Side-chain replacements in a nanobody against a bacterial cysteine methyltransferase

The target is a bacterial cysteine methyltransferase, or possibly one domain of it: MIARELILETVMRIPEGRVATYGQVARAAGLPGRARLVGKSLRGLGAESIVPWQRVLGAGGRISIPDAQTARLQRDLLQDEGVRFSGKRVLLAGQLWDEGLDD

The starting nanobody, numbered sequentially along its chain, is: QVQLVESGGRLVQTGGSLRLSCAASGDTSNVRMLGWFRQAPGKEREFVAAIHGSSDSAYYADSVAGRFTISRDNAKNTVALQMNSLKPEDTAIYYCAARTIVGGELTWSYWGQGTQVTVSS

Computed backbone of the complex, before any changes:
């Protein structure tokens, strides 16, 4: 419960038009190595959510949500924000959030 | 400002059908999705369905998938919810809502007054 709150607060900080990987969110939340926990914390959020879960992606810019309706929603919401795609993947170059980066 | 006005709520029998309509007016330039929520007595408001403005993709809560269809008419700035195979559990006030960009966030910022749907046994 406390870790989920940290993750959701971290996701709330990702700006419009920017994206982050699950691992990046985990690092920014103070939970390095906990990318799967980020995914679990965002599970079940959808069109009704105020948390910008759509800004969180798999490695390489992959929309990794298995539910087809939710995956399409993620693409729609990101396109509304002006996020650019190459095929099914988000172009990370130039669009990656600048916190939680691994050096 | 966006104004949303629902219509079409009424009493129907179990197994019946009903179509709700919502008219959107005002400054709709930042509206990205239109949708429906509902609130039954003593329960929290819950998501029902939404339709995306440019892709026309529709999204449904599990409890209504296959029974309800959301659609829109861009020429009339309206969205409709066709409700089939109605159950007593669908009894609620149904609210039209608009998801807009406000301060860089997509939020459900505008809400109609609601329309009552009652499904009798």
């Amino acid at each position: 419960m406390i870790a989920r709150e940290l993750i959701l607060e971290t996701v709330m900080r990702i700006p419009e038009g920017r994206v982050a990987t699950y691992g990046q969110v985990a690092r920014a939340a103070g939970l390095p190595g906990r990318a799967r926990l980020v995914g679990k914390s965002l599970r079940g959020l959808g069109a009704e959510s105020i948390v910008p879960w759509q800004r969180v992606l798999g490695a390489g810019g992959r929309i990794s949500i298995p539910d087809a309706q939710t995956a399409r929603l993620q693409r729609d919401l990101l396109q509304d924000e002006g996020v650019r795609f190459s095929g099914k993947r988000v172009l990370l170059a130039g669009q990656l959030w600048d916190e939680g980066l691994d050096d | 400002q966006v104004q949303l006005v629902e219509s079409g709520g009424r009493l129907v029998q179990t197994g019946g059908s009903l179509r709700l309509s919502c008219a959107a007016s005002g400054d709709t330039s930042n509206v990205r999705m239109l949708g429906w929520f509902r609130q039954a007595p003593g329960k929290e408001r819950e998501f029902v369905a939404a339709i995306h403005g440019s892709s026309d993709s529709a999204y449904y809560a599990d409890s209504v998938a296959g029974r309800f269809t959301i659609s829109r008419d861009n020429a009339k700035n309206t969205v409709a919810l066709q409700m089939n195979s109605l159950k007593p559990e669908d009894t609620a006030i149904y609210y039209c809502a608009a998801r807009t960009i406000v301060g860089g966030e997509l939020t459900w910022s505008y809400w109609g007054q609601g329309t009552q749907v009652t499904v009798s046994s």

All structures and binding changes described here are computational predictions, not experimental observations.

The first variant replaces L with F at position 106 in CDR3, where leucine only grazes target L77 and E81. The replacement is predicted to favor binding and enters the parent sequence. Phenylalanine makes similarly faint contact with target L77 and D80, leaving the gain unexplained.

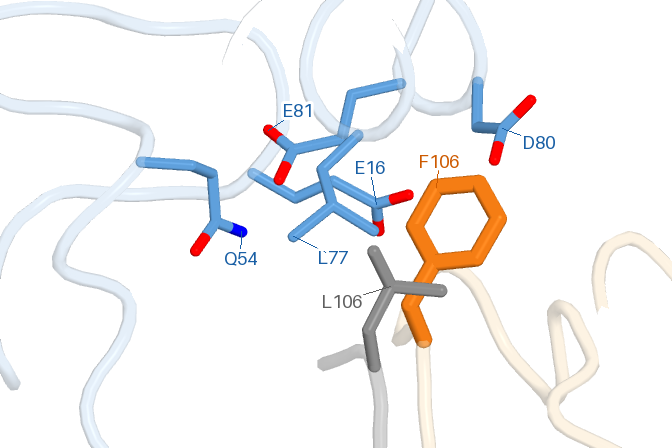
L (gray) to F (orange) at position 106 is shown with target E16, Q54, L77, D80 and E81 (blue). Dashes in these pictures mark polar contacts in a single prediction; the text counts only contacts that most of the models share.

Next comes E to K at position 105, whose glutamate brushes target E16. Modelled binding moves neither up nor down, and glutamate stays. Lysine rests against target M12 while binder R99 loses its hydrogen bond to the target A47 backbone, changes that may offset each other.

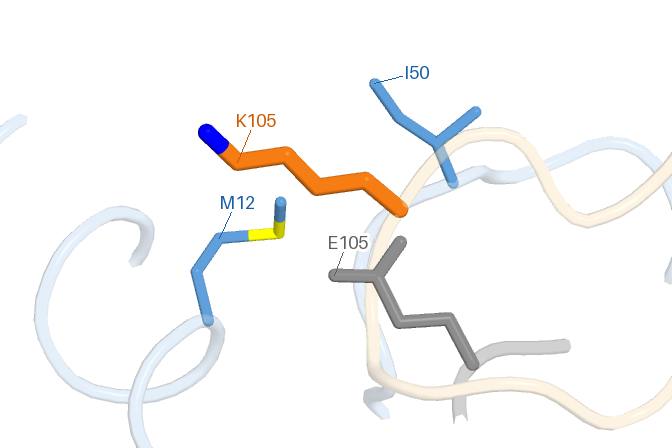
E to K at position 105 appears near target M12 and I50, with the old binder superimposed on the new pose.

In CDR2, S to R at position 55 replaces a serine hydrogen-bonded to target D76. This binder is expected to grip the target less well. The loss comes despite salt bridges to target D76 and D80 and a hydrogen bond to Q79; confining a long, charged side chain may cost more than these contacts return.

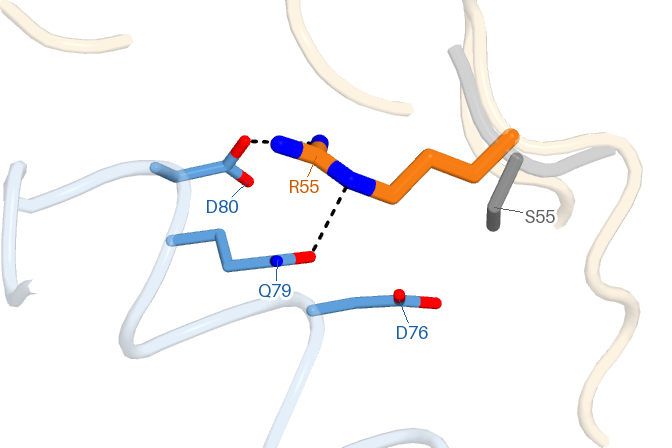
S to R at position 55 is shown with target D76, Q79 and D80.

Y to L at position 59 removes a CDR2 tyrosine that lies against target Q69, R72 and L73 and hydrogen-bonds to D76. The variant shows a large predicted loss in affinity relative to the parent sequence. Its placement on the target is too uncertain to describe, although leucine has neither the ring nor the hydroxyl behind those contacts.

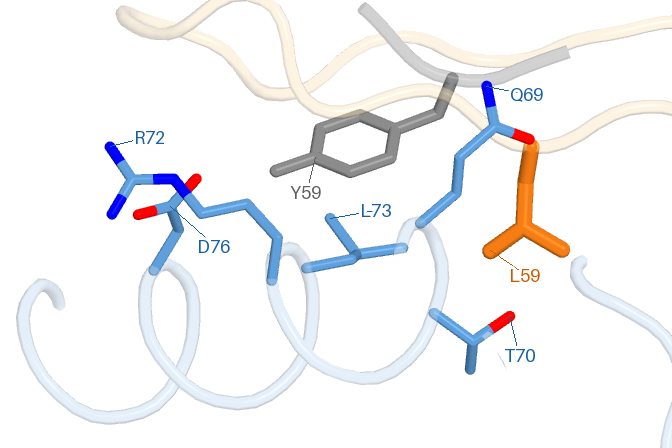
Y to L at position 59 appears with target Q69, T70, R72, L73 and D76.

The neighboring replacement, A to V at position 58, enlarges a residue that scarcely reaches target Q69. It seems inconsequential for computed binding, and alanine stays. Valine hydrogen-bonds to target R72 through its backbone, so its extra carbons probably contribute little.

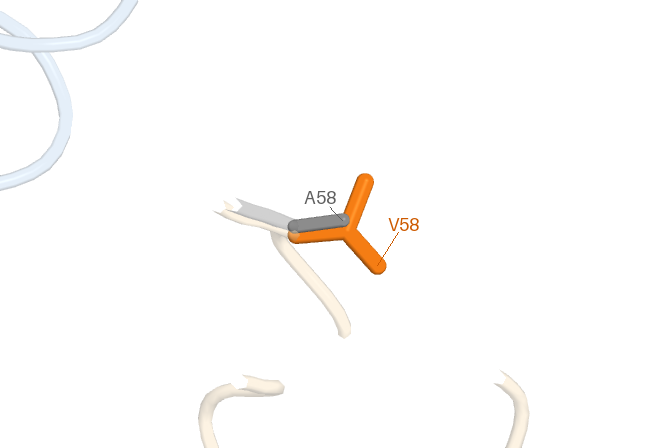
A to V at position 58 is shown with no target residue near enough to draw.

H to R at position 52 alters a CDR2 histidine that sits against target D76 and D80 and hydrogen-bonds to the latter. Per the model, binding moves sharply downward. Arginine forms salt bridges with both aspartates, but packing against target D80 disappears, as does the bond from binder S55 to target D76. A compact fit appears to matter more here than complementary charge.

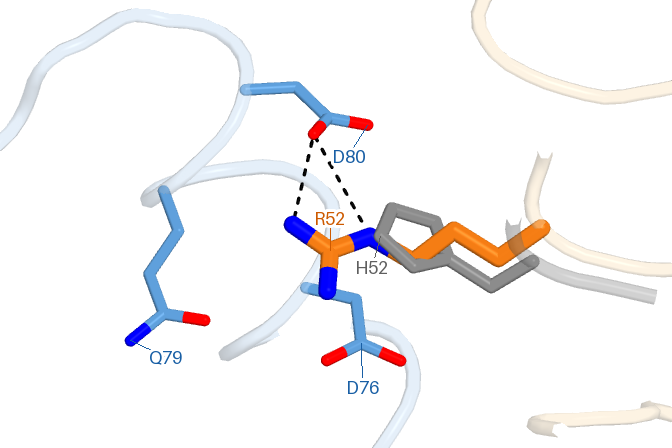
H to R at position 52 is drawn with target D76, Q79 and D80.

Y to F at position 59 removes only the hydroxyl that bonds to target D76. The predicted grip is weaker. The ring still meets target Q69 and L73 but no longer R72, and new hydrogen bonds from binder S57 and A58 do not compensate. The hydroxyl probably both engages the aspartate and positions the ring.

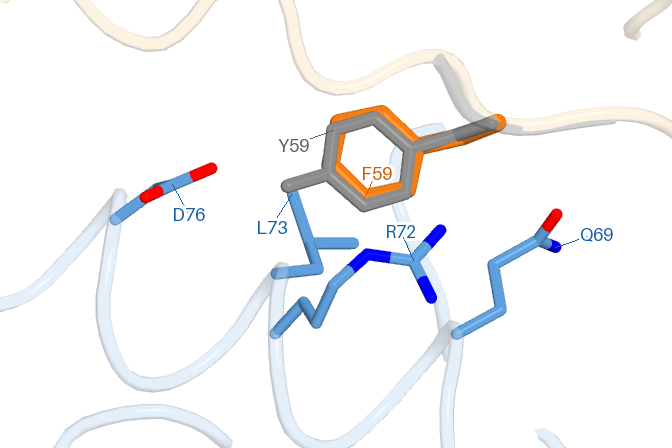
Y to F at position 59 appears with target Q69, R72, L73 and D76.

S to I at position 57 replaces a CDR2 serine in marginal contact with target D76. Computed affinity falls below that of the parent sequence. Isoleucine leans on target R72, but its branched hydrocarbon may be a poor neighbor for the hydrogen bonds around the aspartate.

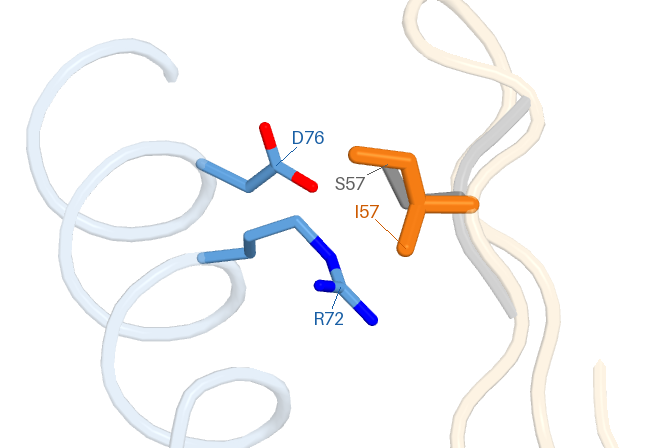
S to I at position 57 is shown beside target R72 and D76.

In CDR3, R to W at position 99 replaces an arginine that hydrogen-bonds to the backbone of target A47. In the model, this seems unfavorable to binding. Tryptophan trades that bond for packing against target L77, and its rigid bulk may fit less well than the flexible arginine.

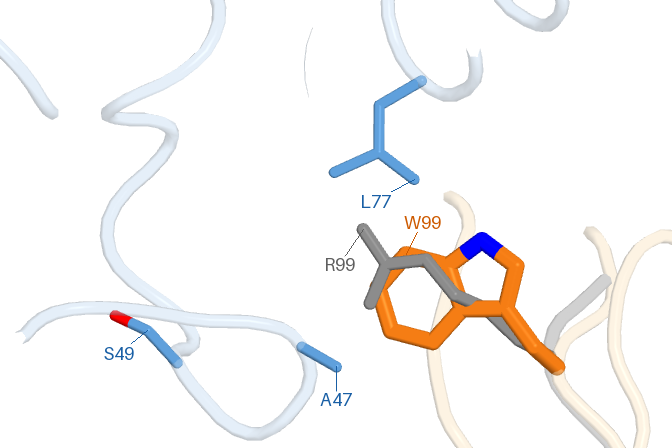
R to W at position 99 is drawn with target A47, S49 and L77.

S to K at position 55 again replaces the serine bonded to target D76. Predicted binding moves downward. Lysine forms a salt bridge with that aspartate and a hydrogen bond to target Q79, while binder Y59 loses its packing against target R72. Together with the arginine variant, this suggests that the site suits a small polar residue better than a long cation.

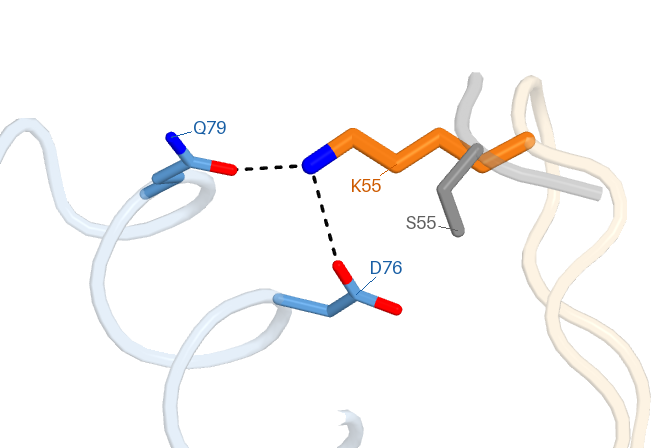
S to K at position 55 appears beside target D76 and Q79.

F to N at position 106 puts a small amide in place of the ring that skims target L77 and D80. This binder is predicted to grip far better and becomes the parent sequence. Asparagine packs against and hydrogen-bonds to target E81, which binder I101 now also meets, and binder Y59 gains bonds to the backbone of target R72 and L73. A short hydrogen-bond donor plausibly suits this acidic patch and lets the wider interface settle.

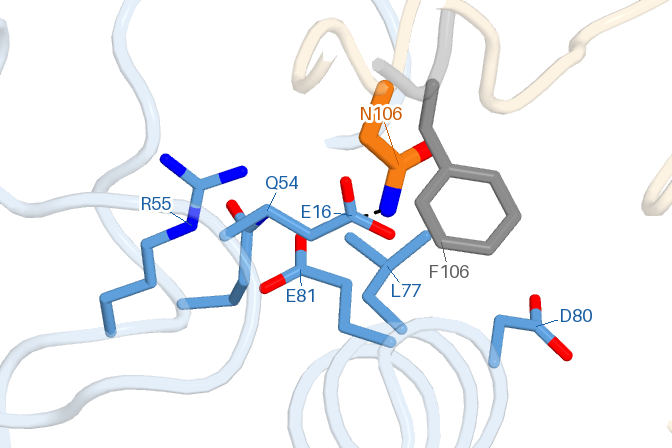
F to N at position 106 is shown among target E16, Q54, R55, L77, D80 and E81.

N to Y at position 106 exchanges the amide bonded to target E81 for a phenol. Modelled affinity drops steeply relative to the new parent sequence. Tyrosine only brushes target R55, and binder I101 loses its packing against target E81. A donor on a bulky ring apparently cannot stand in for the short amide.

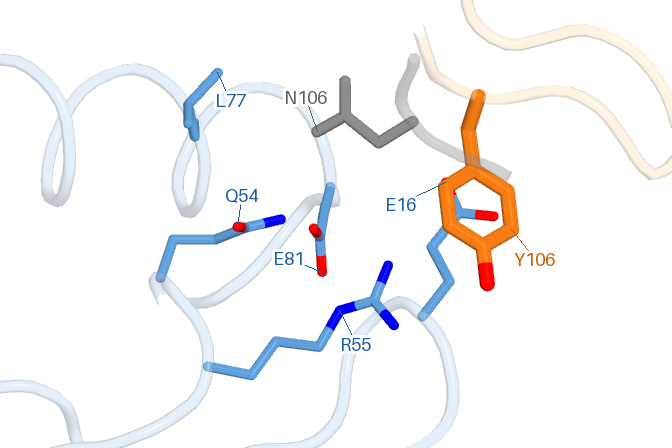
N to Y at position 106 appears among target E16, Q54, R55, L77 and E81.

In CDR1, M to L at position 33 changes a residue resting on target L73. The replacement is computed to be unfavorable. Leucine hardly reaches target L73 and L77, and binder Y59 loses its bonds to the target backbone, although binder W108 gains packing. The longer, unbranched methionine probably fills this space better.

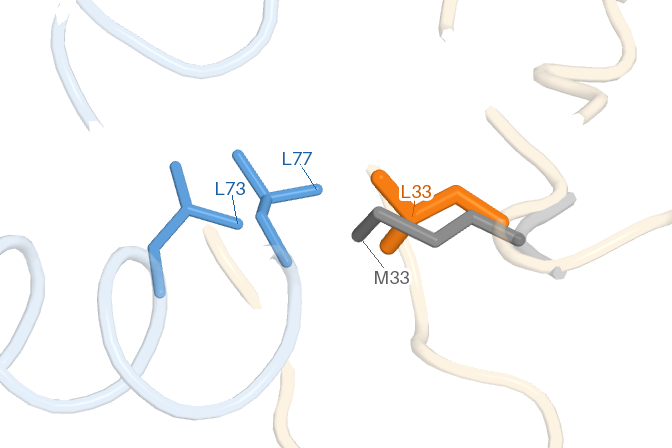
M to L at position 33 is drawn with target L73 and L77.

Y to V at position 59 removes the tyrosine that now bonds to target D76 and the backbone of R72 and L73, besides packing along that helix. Per the model, binding declines. Valine retains only the packing against target Q69, presumably because it is short and has no hydroxyl.

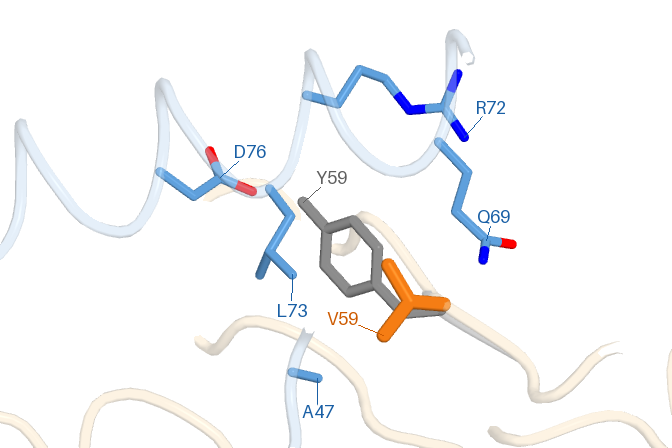
Y to V at position 59 is shown with target A47, Q69, R72, L73 and D76.

Y to G at position 59 deletes the same side chain from its seat on target Q69, R72 and L73. The modelled grip is far weaker. The nanobody shifts, leaving glycine just within reach of target A47, and binder F37, Y60 and R99 lose contacts while others form. The tyrosine thus seems to help orient the whole binder.

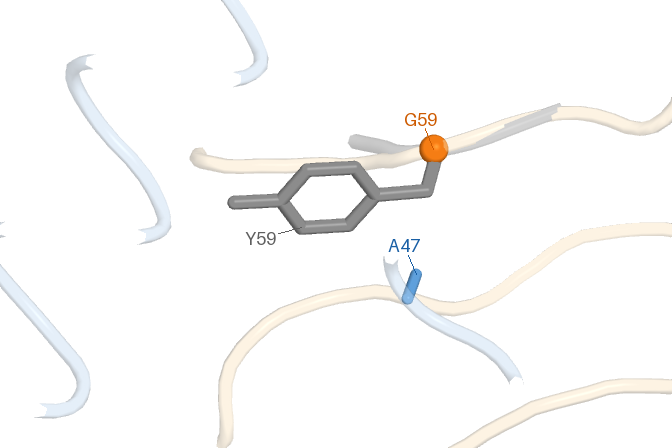
Y to G at position 59 appears near target A47, with the old binder superimposed on the new pose.

W to Y at position 108 shrinks a CDR3 aromatic residue that hydrogen-bonds to the backbone of target A47. The variant shows a predicted gain in affinity and becomes the parent sequence. Tyrosine only grazes that alanine, and binder R99 also loses its bond there. However, binder F37 now packs against target A47, binder R45 forms a salt bridge with target E48, and the binder G104 backbone bonds to target R55. The smaller ring may let its neighbors approach more closely.

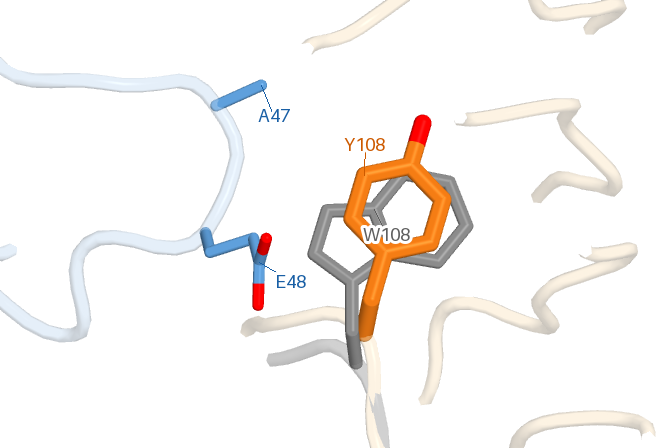
W to Y at position 108 is drawn beside target A47 and E48.

In this background, N to F at position 106 again removes the amide bonded to target E81. The prediction is strongly unfavorable to binding. Phenylalanine makes only glancing contact with target Q54, and the newly gained contacts of binder F37 and R45 disappear. The asparagine appears to support the interface well beyond its own site.

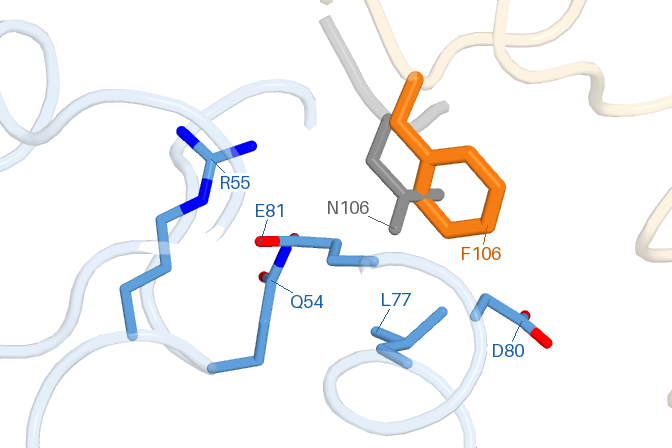
N to F at position 106 is shown among target Q54, R55, L77, D80 and E81.

E to L at position 105 replaces a glutamate that now lightly touches target I50. Computed binding stays about level, and the parent sequence is retained. Leucine touches the same residue just as lightly, which, with the earlier lysine result, suggests a peripheral position.

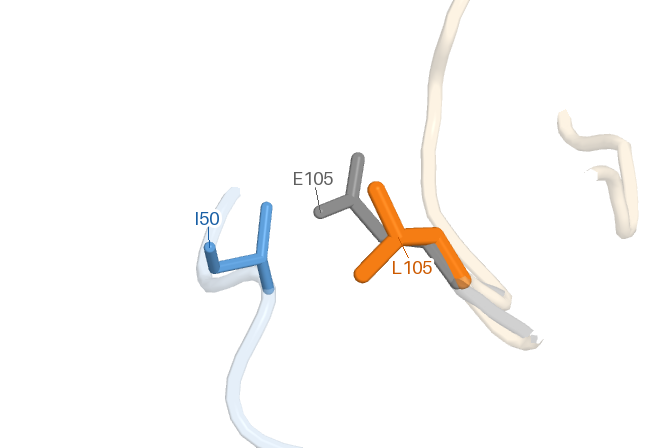
E to L at position 105 appears beside target I50.

The best design carries L to N at position 106 and W to Y at position 108. Its interface is modelled with confidence, and it is predicted to bind far better than the starting nanobody: QVQLVESGGRLVQTGGSLRLSCAASGDTSNVRMLGWFRQAPGKEREFVAAIHGSSDSAYYADSVAGRFTISRDNAKNTVALQMNSLKPEDTAIYYCAARTIVGGENTYSYWGQGTQVTVSS

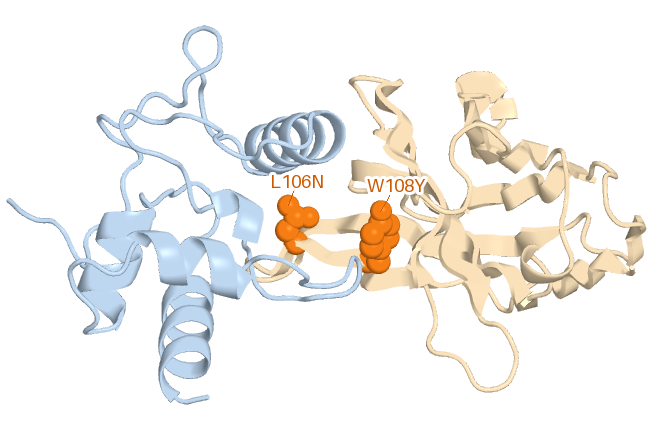
The final complex shows the target in pale blue, the binder in pale orange and the replaced side chains as orange spheres.

Overall, the predictions favor meeting the target's acidic D76, D80 and E81 with well-placed hydrogen-bonding groups. On the binder, this means tyrosine at 59, for both ring and hydroxyl, histidine at 52, serine at 55 and asparagine at 106. Methionine at 33 covers target L73, and arginine is preferred to tryptophan at 99. Tyrosine at 108 appears to leave room for framework residues F37 and R45 to engage the target loop at A47 and E48, while binder positions 58 and 105 tolerate the replacements tried.

The predictions disfavor long cations at 52 and 55, even when they add salt bridges, as well as isoleucine at 57, leucine at 33, aromatic rings in place of N106 and every tested substitute for Y59. This target seems to reward side chains whose size preserves their neighbors' contacts more than it rewards added charge or bulk.